# A nanobody against a polymerase nucleotidyl transferase domain-containing protein

The target was a polymerase nucleotidyl transferase domain-containing protein from unclassified Elusimicrobiota.

Target sequence: MSKKINRKIKQYLKEINSLLPIKYAYVFGSYMNKHYDPLASDIDIAIFSNTINIKNRHDYTKMCIKSIFKYHLDIQPLLFNTRDLVATGNTFIEQEIKTRGHKIWG

Starting nanobody, numbered sequentially like the target: EVQLQASGGGLVQAGGSLRLSCAASRSISSLFIMGWYRQAPGKQRELVASIFSSGSTNYPDSVKGRFAISRDNAENTVYLQMNSLKPEDTAVYYCNTYTESMREFWGQGTQVTVSS

The predicted pose of the binder on its target:
């Protein structure tokens, strides 16, 4: 992973954390691929927070998206409650986030 | 409860194309994540495409550039367009979803067989 891109991702997460407390965050998806192309691929970030629930996820996602443009990265935030990280039977979280992803916060 | 019906599998020669369909029993605009997985005999089930409620998509290197996931909200259906098929793509393909409450639901599989 590029040191420069990772630094920008951490700066983004620091800004988000001032508005939405982040417990853990993972980069995953195409960014983790061997043949990642920053011109053709977004950067998927799973953000785990105790604050997120079904009622507020959409509004917090809009907030996270509004903050992206100044980092010049195609960041795609995906928001979860922290308990979803340890829940059993969640194939996507287990395989794509925890196993194939990279923890970049927490 | 979400019921998913996968269809569109079949036998195709290497280099060919297939389009899989996954019809949902409720509006797919209310689903958080939809995905396609495949499982070959003796192998673990693996993700081949995902699409989030935002419209963002993800693919592993093994299928990137050949497979495309899309959705049609009016038809409550998610599609997997598979191009340039290889014998190693032979598997049972499953669609699944996560609701906004993070409950997981699976469709029944559809067999894809790619002959050399």
């Amino acid at each position: 992973m590029s040191k420069k891109i990772n630094r920008k991702i951490k700066q983004y997460l620091k800004e988000i954390n001032s508005l939405l407390p982040i417990k853990y965050a993972y980069v995953f998806g195409s960014y983790m691929n061997k043949h990642y192309d920053p011109l053709a691929s977004d950067i998927d970030i799973a953000i785990f927070s105790n604050t997120i629930n079904i009622k507020n996820r959409h509004d917090y996602t809009k907030m996270c998206i509004k903050s992206i443009f100044k980092y010049h990265l195609d960041i795609q935030p995906l928001l979860f409650n922290t308990r979803d990280l340890v829940a059993t039977g969640n194939t996507f979280i287990e395989q794509e986030i925890k196993t194939r992803g990279h923890k970049i916060w927490g | 409860e979400v019921q998913l019906q996968a269809s569109g599998g079949g036998l195709v020669q290497a280099g060919g194309s297939l389009r899989l369909s996954c019809a949902a029993s409720r509006s797919i605009s209310s689903l958080f994540i939809m995905g396609w997985y495949r499982q070959a005999p003796g192998k673990q089930r693996e993700l081949v495409a995902s699409i989030f409620s935002s419209g963002s998509t993800n693919y592993p290197d093994s299928v990137k550039g050949r497979f495309a996931i899309s959705r049609d909200n009016a038809e409550n259906t998610v599609y997997l367009q598979m191009n340039s098929l290889k014998p190693e793509d032979t598997a049972v393909y499953y669609c699944n979803t996560y609701t906004e409450s993070m409950r997981e639901f699976w469709g029944q599989g559809t067999q894809v067989t790619v002959s050399s």

All structures and binding effects described here were computed rather than measured.

## The loops around the target's Leu78 and Phe92

Predicted binding under Ile33→Leu + Ser56→Tyr + Tyr98→Lys was severely impaired, so the starting design remained the incumbent, the best so far. Ile33 (CDR1) and Tyr98 (CDR3) had rested against the target's Phe92, while Ser56 (CDR2) had hydrogen-bonded to its Asp42. The candidate found no reliable pose, leaving the cause unresolved.

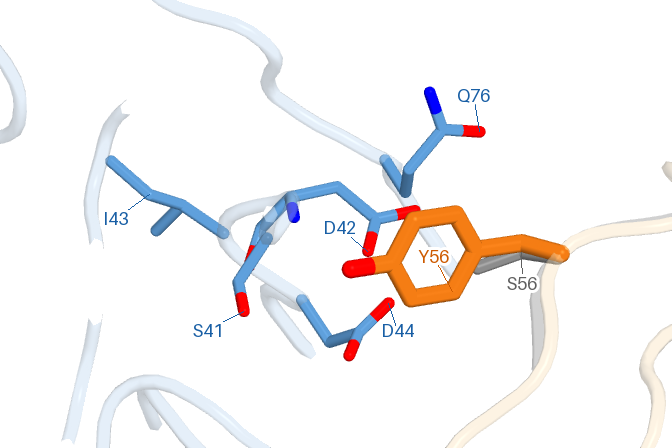
Ser56→Tyr is laid onto the earlier pose near the target's Asp42, Asp44 and Gln76, with the old side chain gray, the new one orange and target residues blue. The close-ups each come from a single predicted structure, whose polar contacts are dashed; the text goes by what most predictions agree on, which may be fewer bonds.

Computationally, the binder carrying Phe32→Met + Phe52→Leu + Glu100→Val bound unfavorably compared with the incumbent. Met32 lost the target's Phe80, Leu52 lost its Phe28 and Phe92, and Val100 could not form the salt bridge to its Arg57. Any of these losses could have contributed.

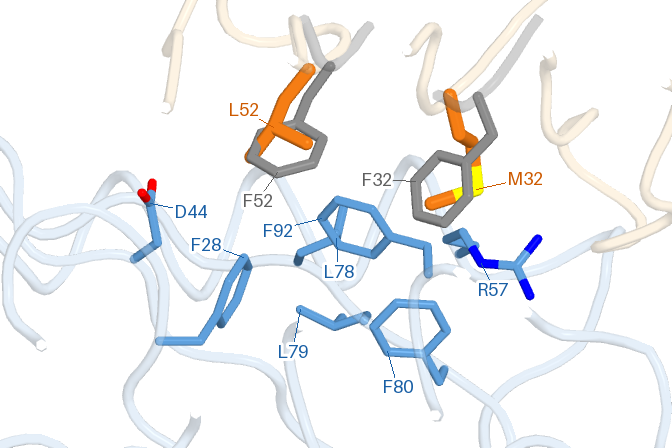
Phe32→Met and Phe52→Leu are shown with the target's Phe28, Arg57, Leu78, Phe80 and Phe92.

One would expect the Phe52→Tyr + Ser101→Asp variant to bind more tightly, and it became the incumbent. Tyr52 kept the same target partners, Phe28, Leu78 and Phe92, while Asp101 in CDR3 only grazed the target. New hydrogen bonds elsewhere, from Ser56 to the target's Gln76 and from the Met102 backbone to its Asn90, may have helped.

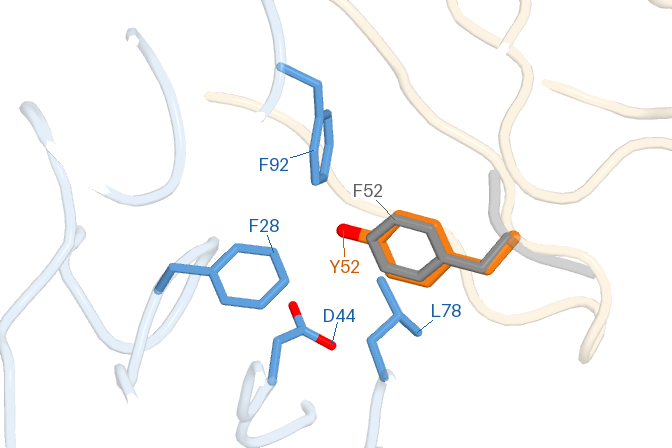
Phe52→Tyr is shown with the target's Phe28, Leu78 and Phe92.

## CDR3 and the target's Asn90 and Thr91

The predicted binding call for Tyr98→Phe + Glu104→Gly was a large loss, with no dependable pose. Tyr98 had leaned on the target's Asn90 and Phe92 and hydrogen-bonded to the latter's backbone, while Glu104 had bonded to its Thr91. Both replacements removed polar groups, and glycine may also have loosened the loop.

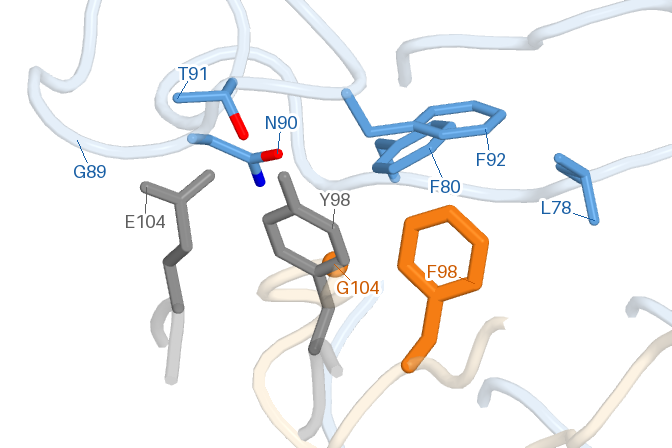
Tyr98→Phe and Glu104→Gly are shown with the target's Asn90, Thr91 and Phe92.

Modelled binding under Tyr98→Asn + Glu100→Gln was improved, and both mutations were carried forward. Asn98 traded the ring's contacts for a hydrogen bond to the target's Asn90. Gln100 kept its contact with the target's Ile54 and its backbone bond to Arg57, and added another hydrogen bond to that arginine. Neutral amides, which both donate and accept hydrogen bonds, seemed to suit these sites.

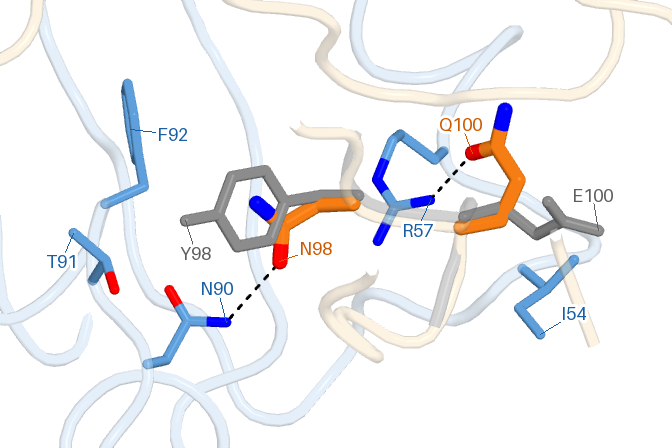
Glu100→Gln and Tyr98→Asn are shown with the target's Ile54, Arg57 and Asn90.

The candidate carrying Asp101→Pro + Glu104→Val was computed to bind far less favorably than the incumbent, and gave no trustworthy pose. Asp101 had lain against the target's Ile54. Proline may have distorted the loop, and valine's side chain could not reproduce Glu104's hydrogen bonds to the target's Thr91.

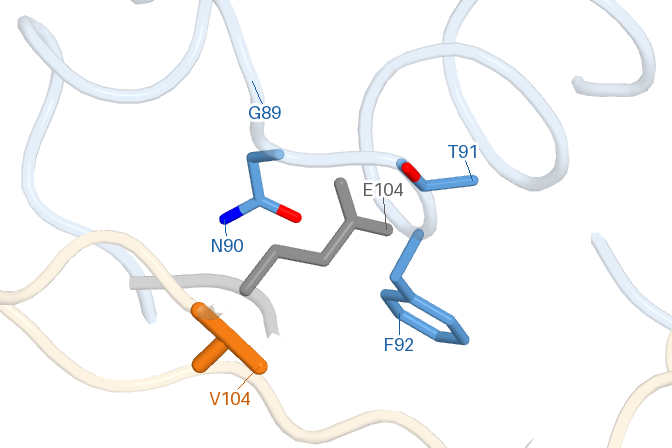
Glu104→Val is shown with the target's Asn90, Thr91 and Phe92.

## CDR2 and the target's Asp42 and Asp44

One would expect the Tyr52→Phe + Ser56→Tyr variant to bind about as tightly as the incumbent, which stayed in place. Phe52 kept the same neighbors. Tyr56 exchanged serine's hydrogen bond to the target's Gln76 for bonds to its Asp42 and Asp44, and lay against all of them. The richer contacts brought no evident net benefit.

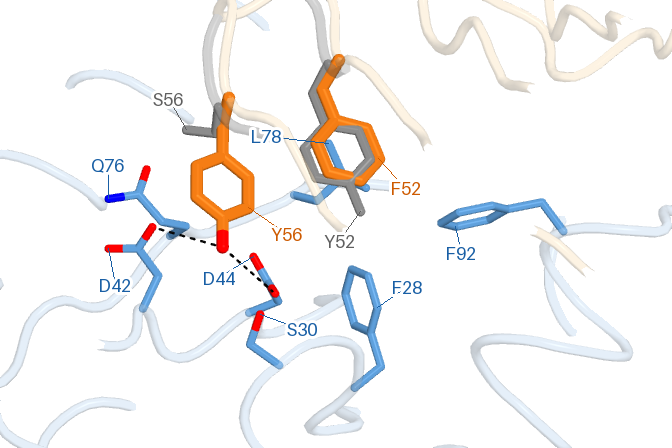
Tyr52→Phe and Ser56→Tyr are shown with the target's Asp42, Asp44, Gln76, Leu78 and Phe92.

The computed call for Tyr52→Phe + Ser56→Tyr + Asn58→Tyr was a gain, making this the incumbent. It differed from the previous candidate only at position 58, so Tyr58 earned the credit in this background. Asn58 had hydrogen-bonded to the target's Ser30 backbone and Asp44. Tyrosine instead spread across the target's Phe28, Gly29, Asp44, Phe92 and Glu96 and hydrogen-bonded to Glu96, plausibly suiting a patch that is both aromatic and acidic.

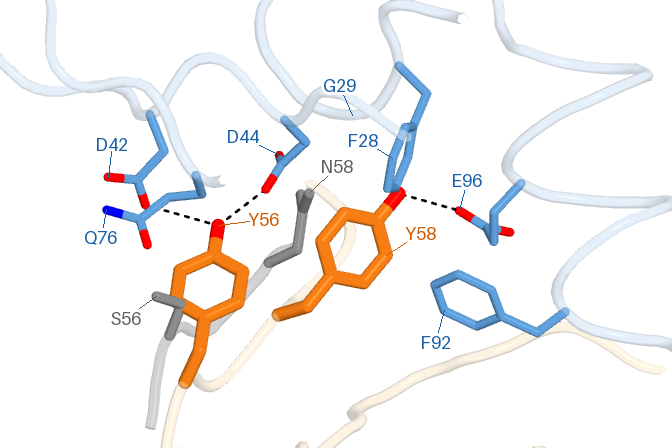
Asn58→Tyr and Ser56→Tyr are shown with the target's Phe28, Asp42, Asp44, Phe92 and Glu96.

Predicted binding under Phe32→Asp + Tyr56→Leu + Tyr58→Met was greatly impaired. Asp32 formed a salt bridge with the target's Arg57 but left its Phe80. Leu56 and Met58 found hydrophobic partners but, lacking hydroxyls, surrendered the hydrogen bonds to the target's Asp42, Asp44 and Glu96.

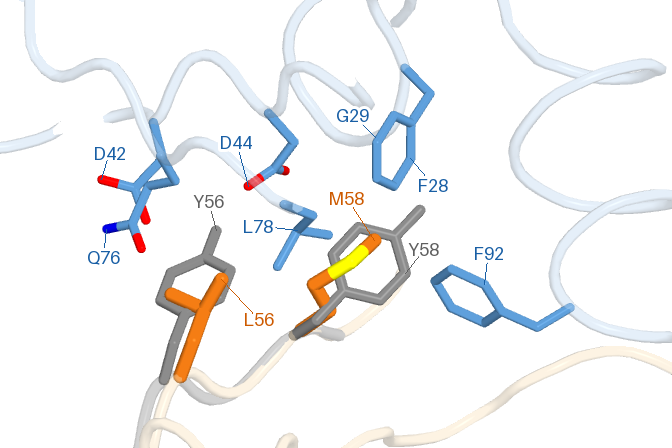
Tyr58→Met and Tyr56→Leu are shown with the target's Phe28, Asp42, Asp44, Gln76 and Phe92.

Computationally, the binder carrying Phe52→Leu + Asp101→Glu bound less well than the incumbent. Glu101 met the target's Ile54 as aspartate had, whereas Leu52 kept its Leu78 but no longer reached its Phe92. The smaller residue at 52 was the likelier cause, though it was not tested alone.

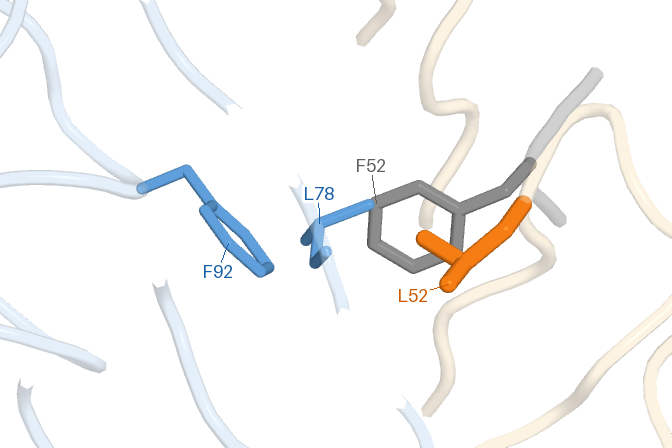
Phe52→Leu is shown with the target's Leu78 and Phe92.

## CDR1 and the neighboring loops

One would expect the Phe32→His + Phe52→Met + Asp101→Pro variant to bind much more weakly. His32 and Met52 retained their predecessors' partners, and His32 even added a hydrogen bond to the target's Arg57. Pro101 left the target's Ile54, and neighboring Gln100 lost its backbone bond to that arginine, suggesting a disturbed CDR3.

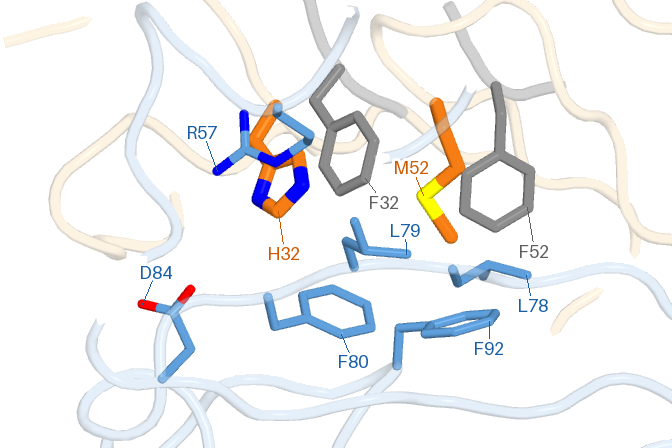
Phe32→His and Phe52→Met are shown with the target's Arg57, Leu78, Phe80 and Phe92.

The modelled call for Tyr58→His + Asn98→His was a loss. His58 still met the target's Phe28 and Phe92 and bonded to its Asp44, but the shorter side chain missed its Glu96. His98 touched the target's Asn90 without hydrogen-bonding to it.

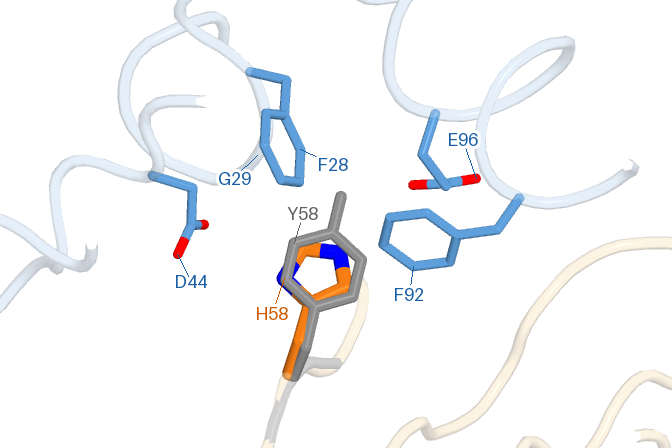
Tyr58→His is shown with the target's Phe28, Asp44, Phe92 and Glu96.

Computed binding under Phe32→Pro + Ser50→Gln + Phe52→Leu was sharply impaired. Pro32 made no lasting contact where phenylalanine had met the target's Arg57 and Phe80, and Leu52 again lost its Phe92. Gln50 in CDR2 pressed on that same ring, which serine had only brushed, but apparently could not compensate.

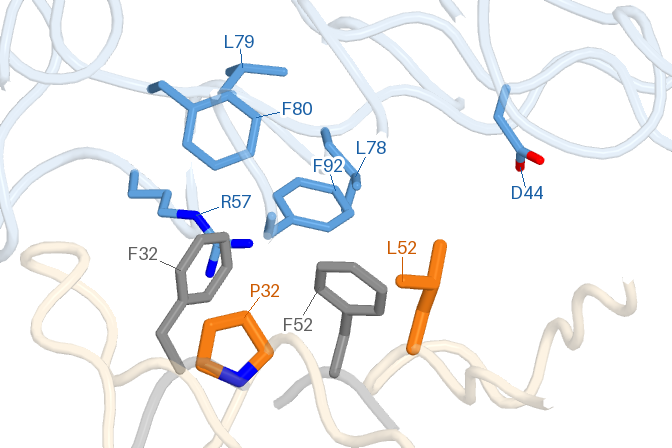
Phe52→Leu and Phe32→Pro are shown with the target's Arg57, Leu78, Phe80 and Phe92.

The candidate carrying Tyr58→Asn + Met102→Ile was predicted to bind unfavorably compared with the incumbent. Asn58 recovered its original hydrogen bonds but gave up the target's Phe28, Phe92 and Glu96, and Tyr56 lost its bonds to the target's aspartates. Ile102 in CDR3 kept the target's Phe80 and Asp84 but, shorter than methionine, missed its Ile93.

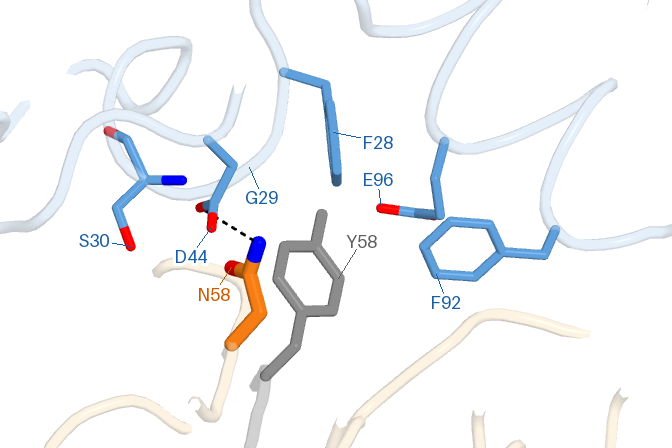
Tyr58→Asn is shown with the target's Phe28, Ser30, Asp44, Phe92 and Glu96.

One would expect the Phe32→Asp + Asn98→Ser variant to bind far more weakly. Ser98 preserved the hydrogen bond to the target's Asn90, so suspicion fell on Asp32, which again paired with the target's Arg57 while abandoning its Phe80. A salt bridge seemed a poor exchange for burying a ring.

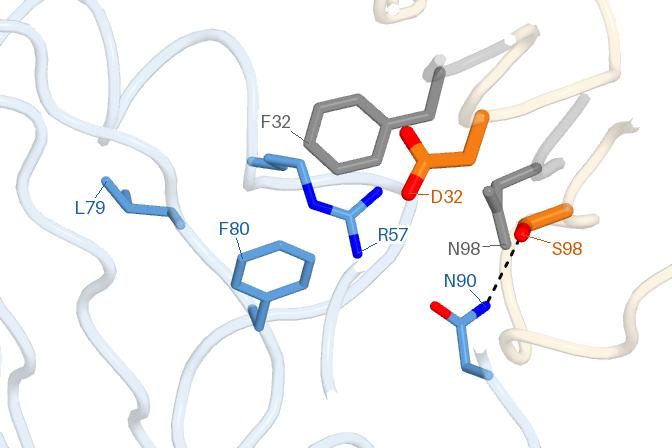
Phe32→Asp and Asn98→Ser are shown with the target's Arg57, Phe80 and Asn90.

## The base of CDR3 and the target's Thr91

The predicted call for Ser50→Ala + Glu104→Lys was a large loss. Ala50 settled against the target's Phe92, but Lys104 lay by its Gly89 and made none of glutamate's hydrogen bonds to Thr91, probably because lysine's charged tip cannot accept them. The binder's Asn98 and Trp106 also lost their hold on this stretch.

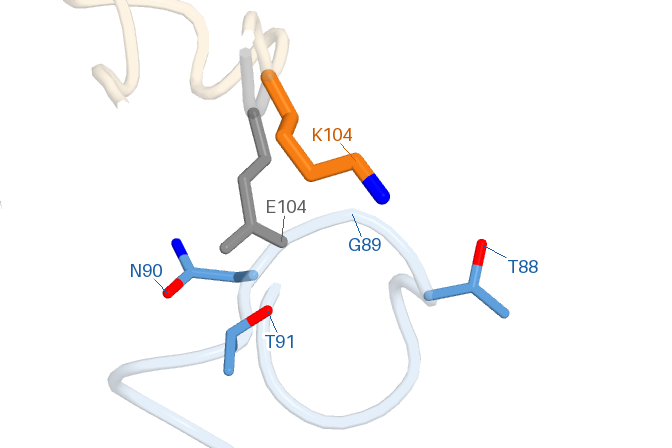
Glu104→Lys is shown with the target's Gly89, Asn90 and Thr91.

Modelled binding under Ser50→Trp + Asp101→Trp + Glu104→Gln was heavily impaired. Gln104 kept hydrogen bonds to the target's Thr91, and Trp101 stayed against its Ile54. Trp50 reached the target's Phe92 while the binder's Leu47 and Tyr58 lost it, so crowding was one possible explanation.

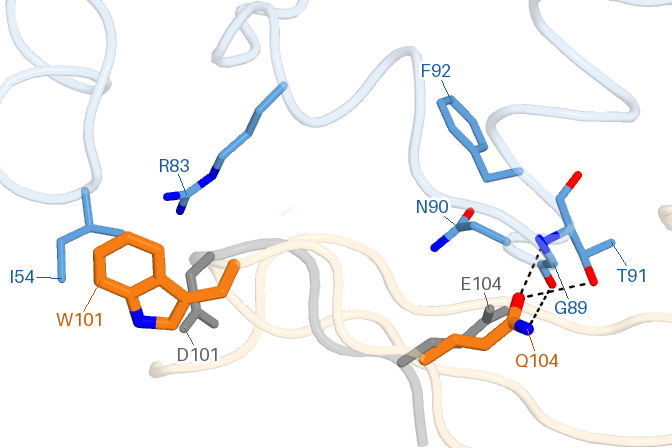
Glu104→Gln and Asp101→Trp are shown with the target's Ile54, Gly89 and Thr91.

Computationally, the binder carrying Phe32→His + Phe52→Val + Glu104→Asp bound far less favorably than the incumbent. His32 kept its partners, and Asp104 hydrogen-bonded to the target's Asn90 and Thr91. Val52 lost the target's Phe92, but the contacts did not fully explain so large a drop.

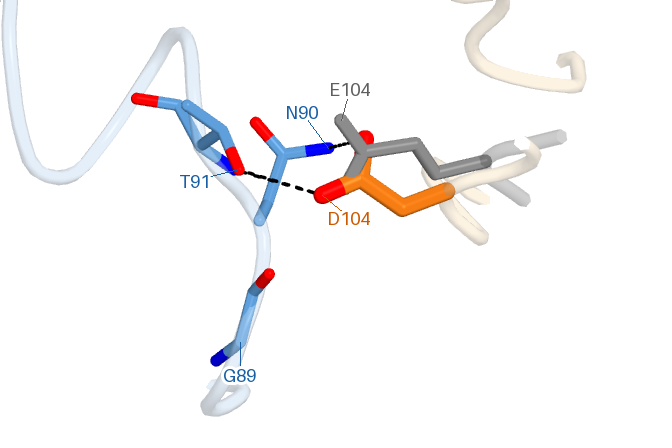
Glu104→Asp is shown with the target's Gly89, Asn90 and Thr91.

## The whole interface

The best design carried Ser56→Tyr + Asn58→Tyr + Tyr98→Asn + Glu100→Gln + Ser101→Asp, with position 52 back at phenylalanine. It was predicted to bind far better than the starting nanobody, with a confidently modelled interface.

Final sequence: EVQLQASGGGLVQAGGSLRLSCAASRSISSLFIMGWYRQAPGKQRELVASIFSSGYTYYPDSVKGRFAISRDNAENTVYLQMNSLKPEDTAVYYCNTNTQDMREFWGQGTQVTVSS

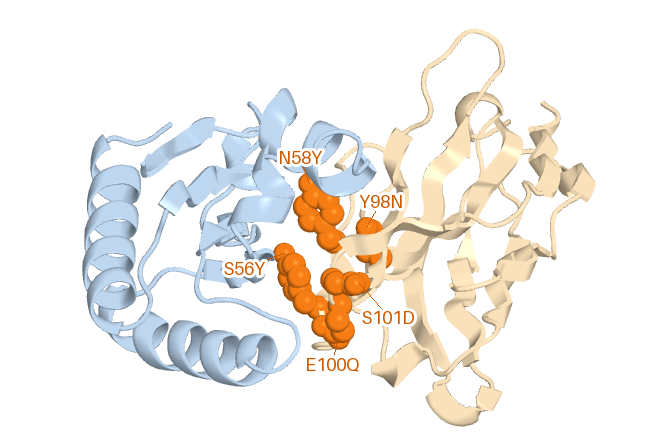
The whole final complex is shown with the target pale blue, the binder pale orange and side chains that differ from the start as orange spheres.

The predictions favored an aromatic core with hydrogen bonds around it. The clearest case was binder Tyr58, spanning the target's Phe28 and Phe92 and bonding to its Glu96. They also favored Phe32 against the target's Arg57 and Phe80, and phenylalanine or tyrosine at 52 against its Leu78 and Phe92. Tyr56 fitted the target's Asp42 and Asp44, though it showed no gain without Tyr58.

In CDR3, they favored Asn98 beside the target's Asn90, Gln100 at its Arg57, Asp101 by its Ile54, Met102 reaching its Ile93, and Glu104 bonded to its Thr91. Every candidate that replaced Glu104 fared far worse, even when those bonds survived.

The predictions argued against smaller or charged replacements for the rings at 32, 52 and 58, proline at 32 or 101, and bulk at 50. Because mutations came in combinations, most of these preferences remained inferences.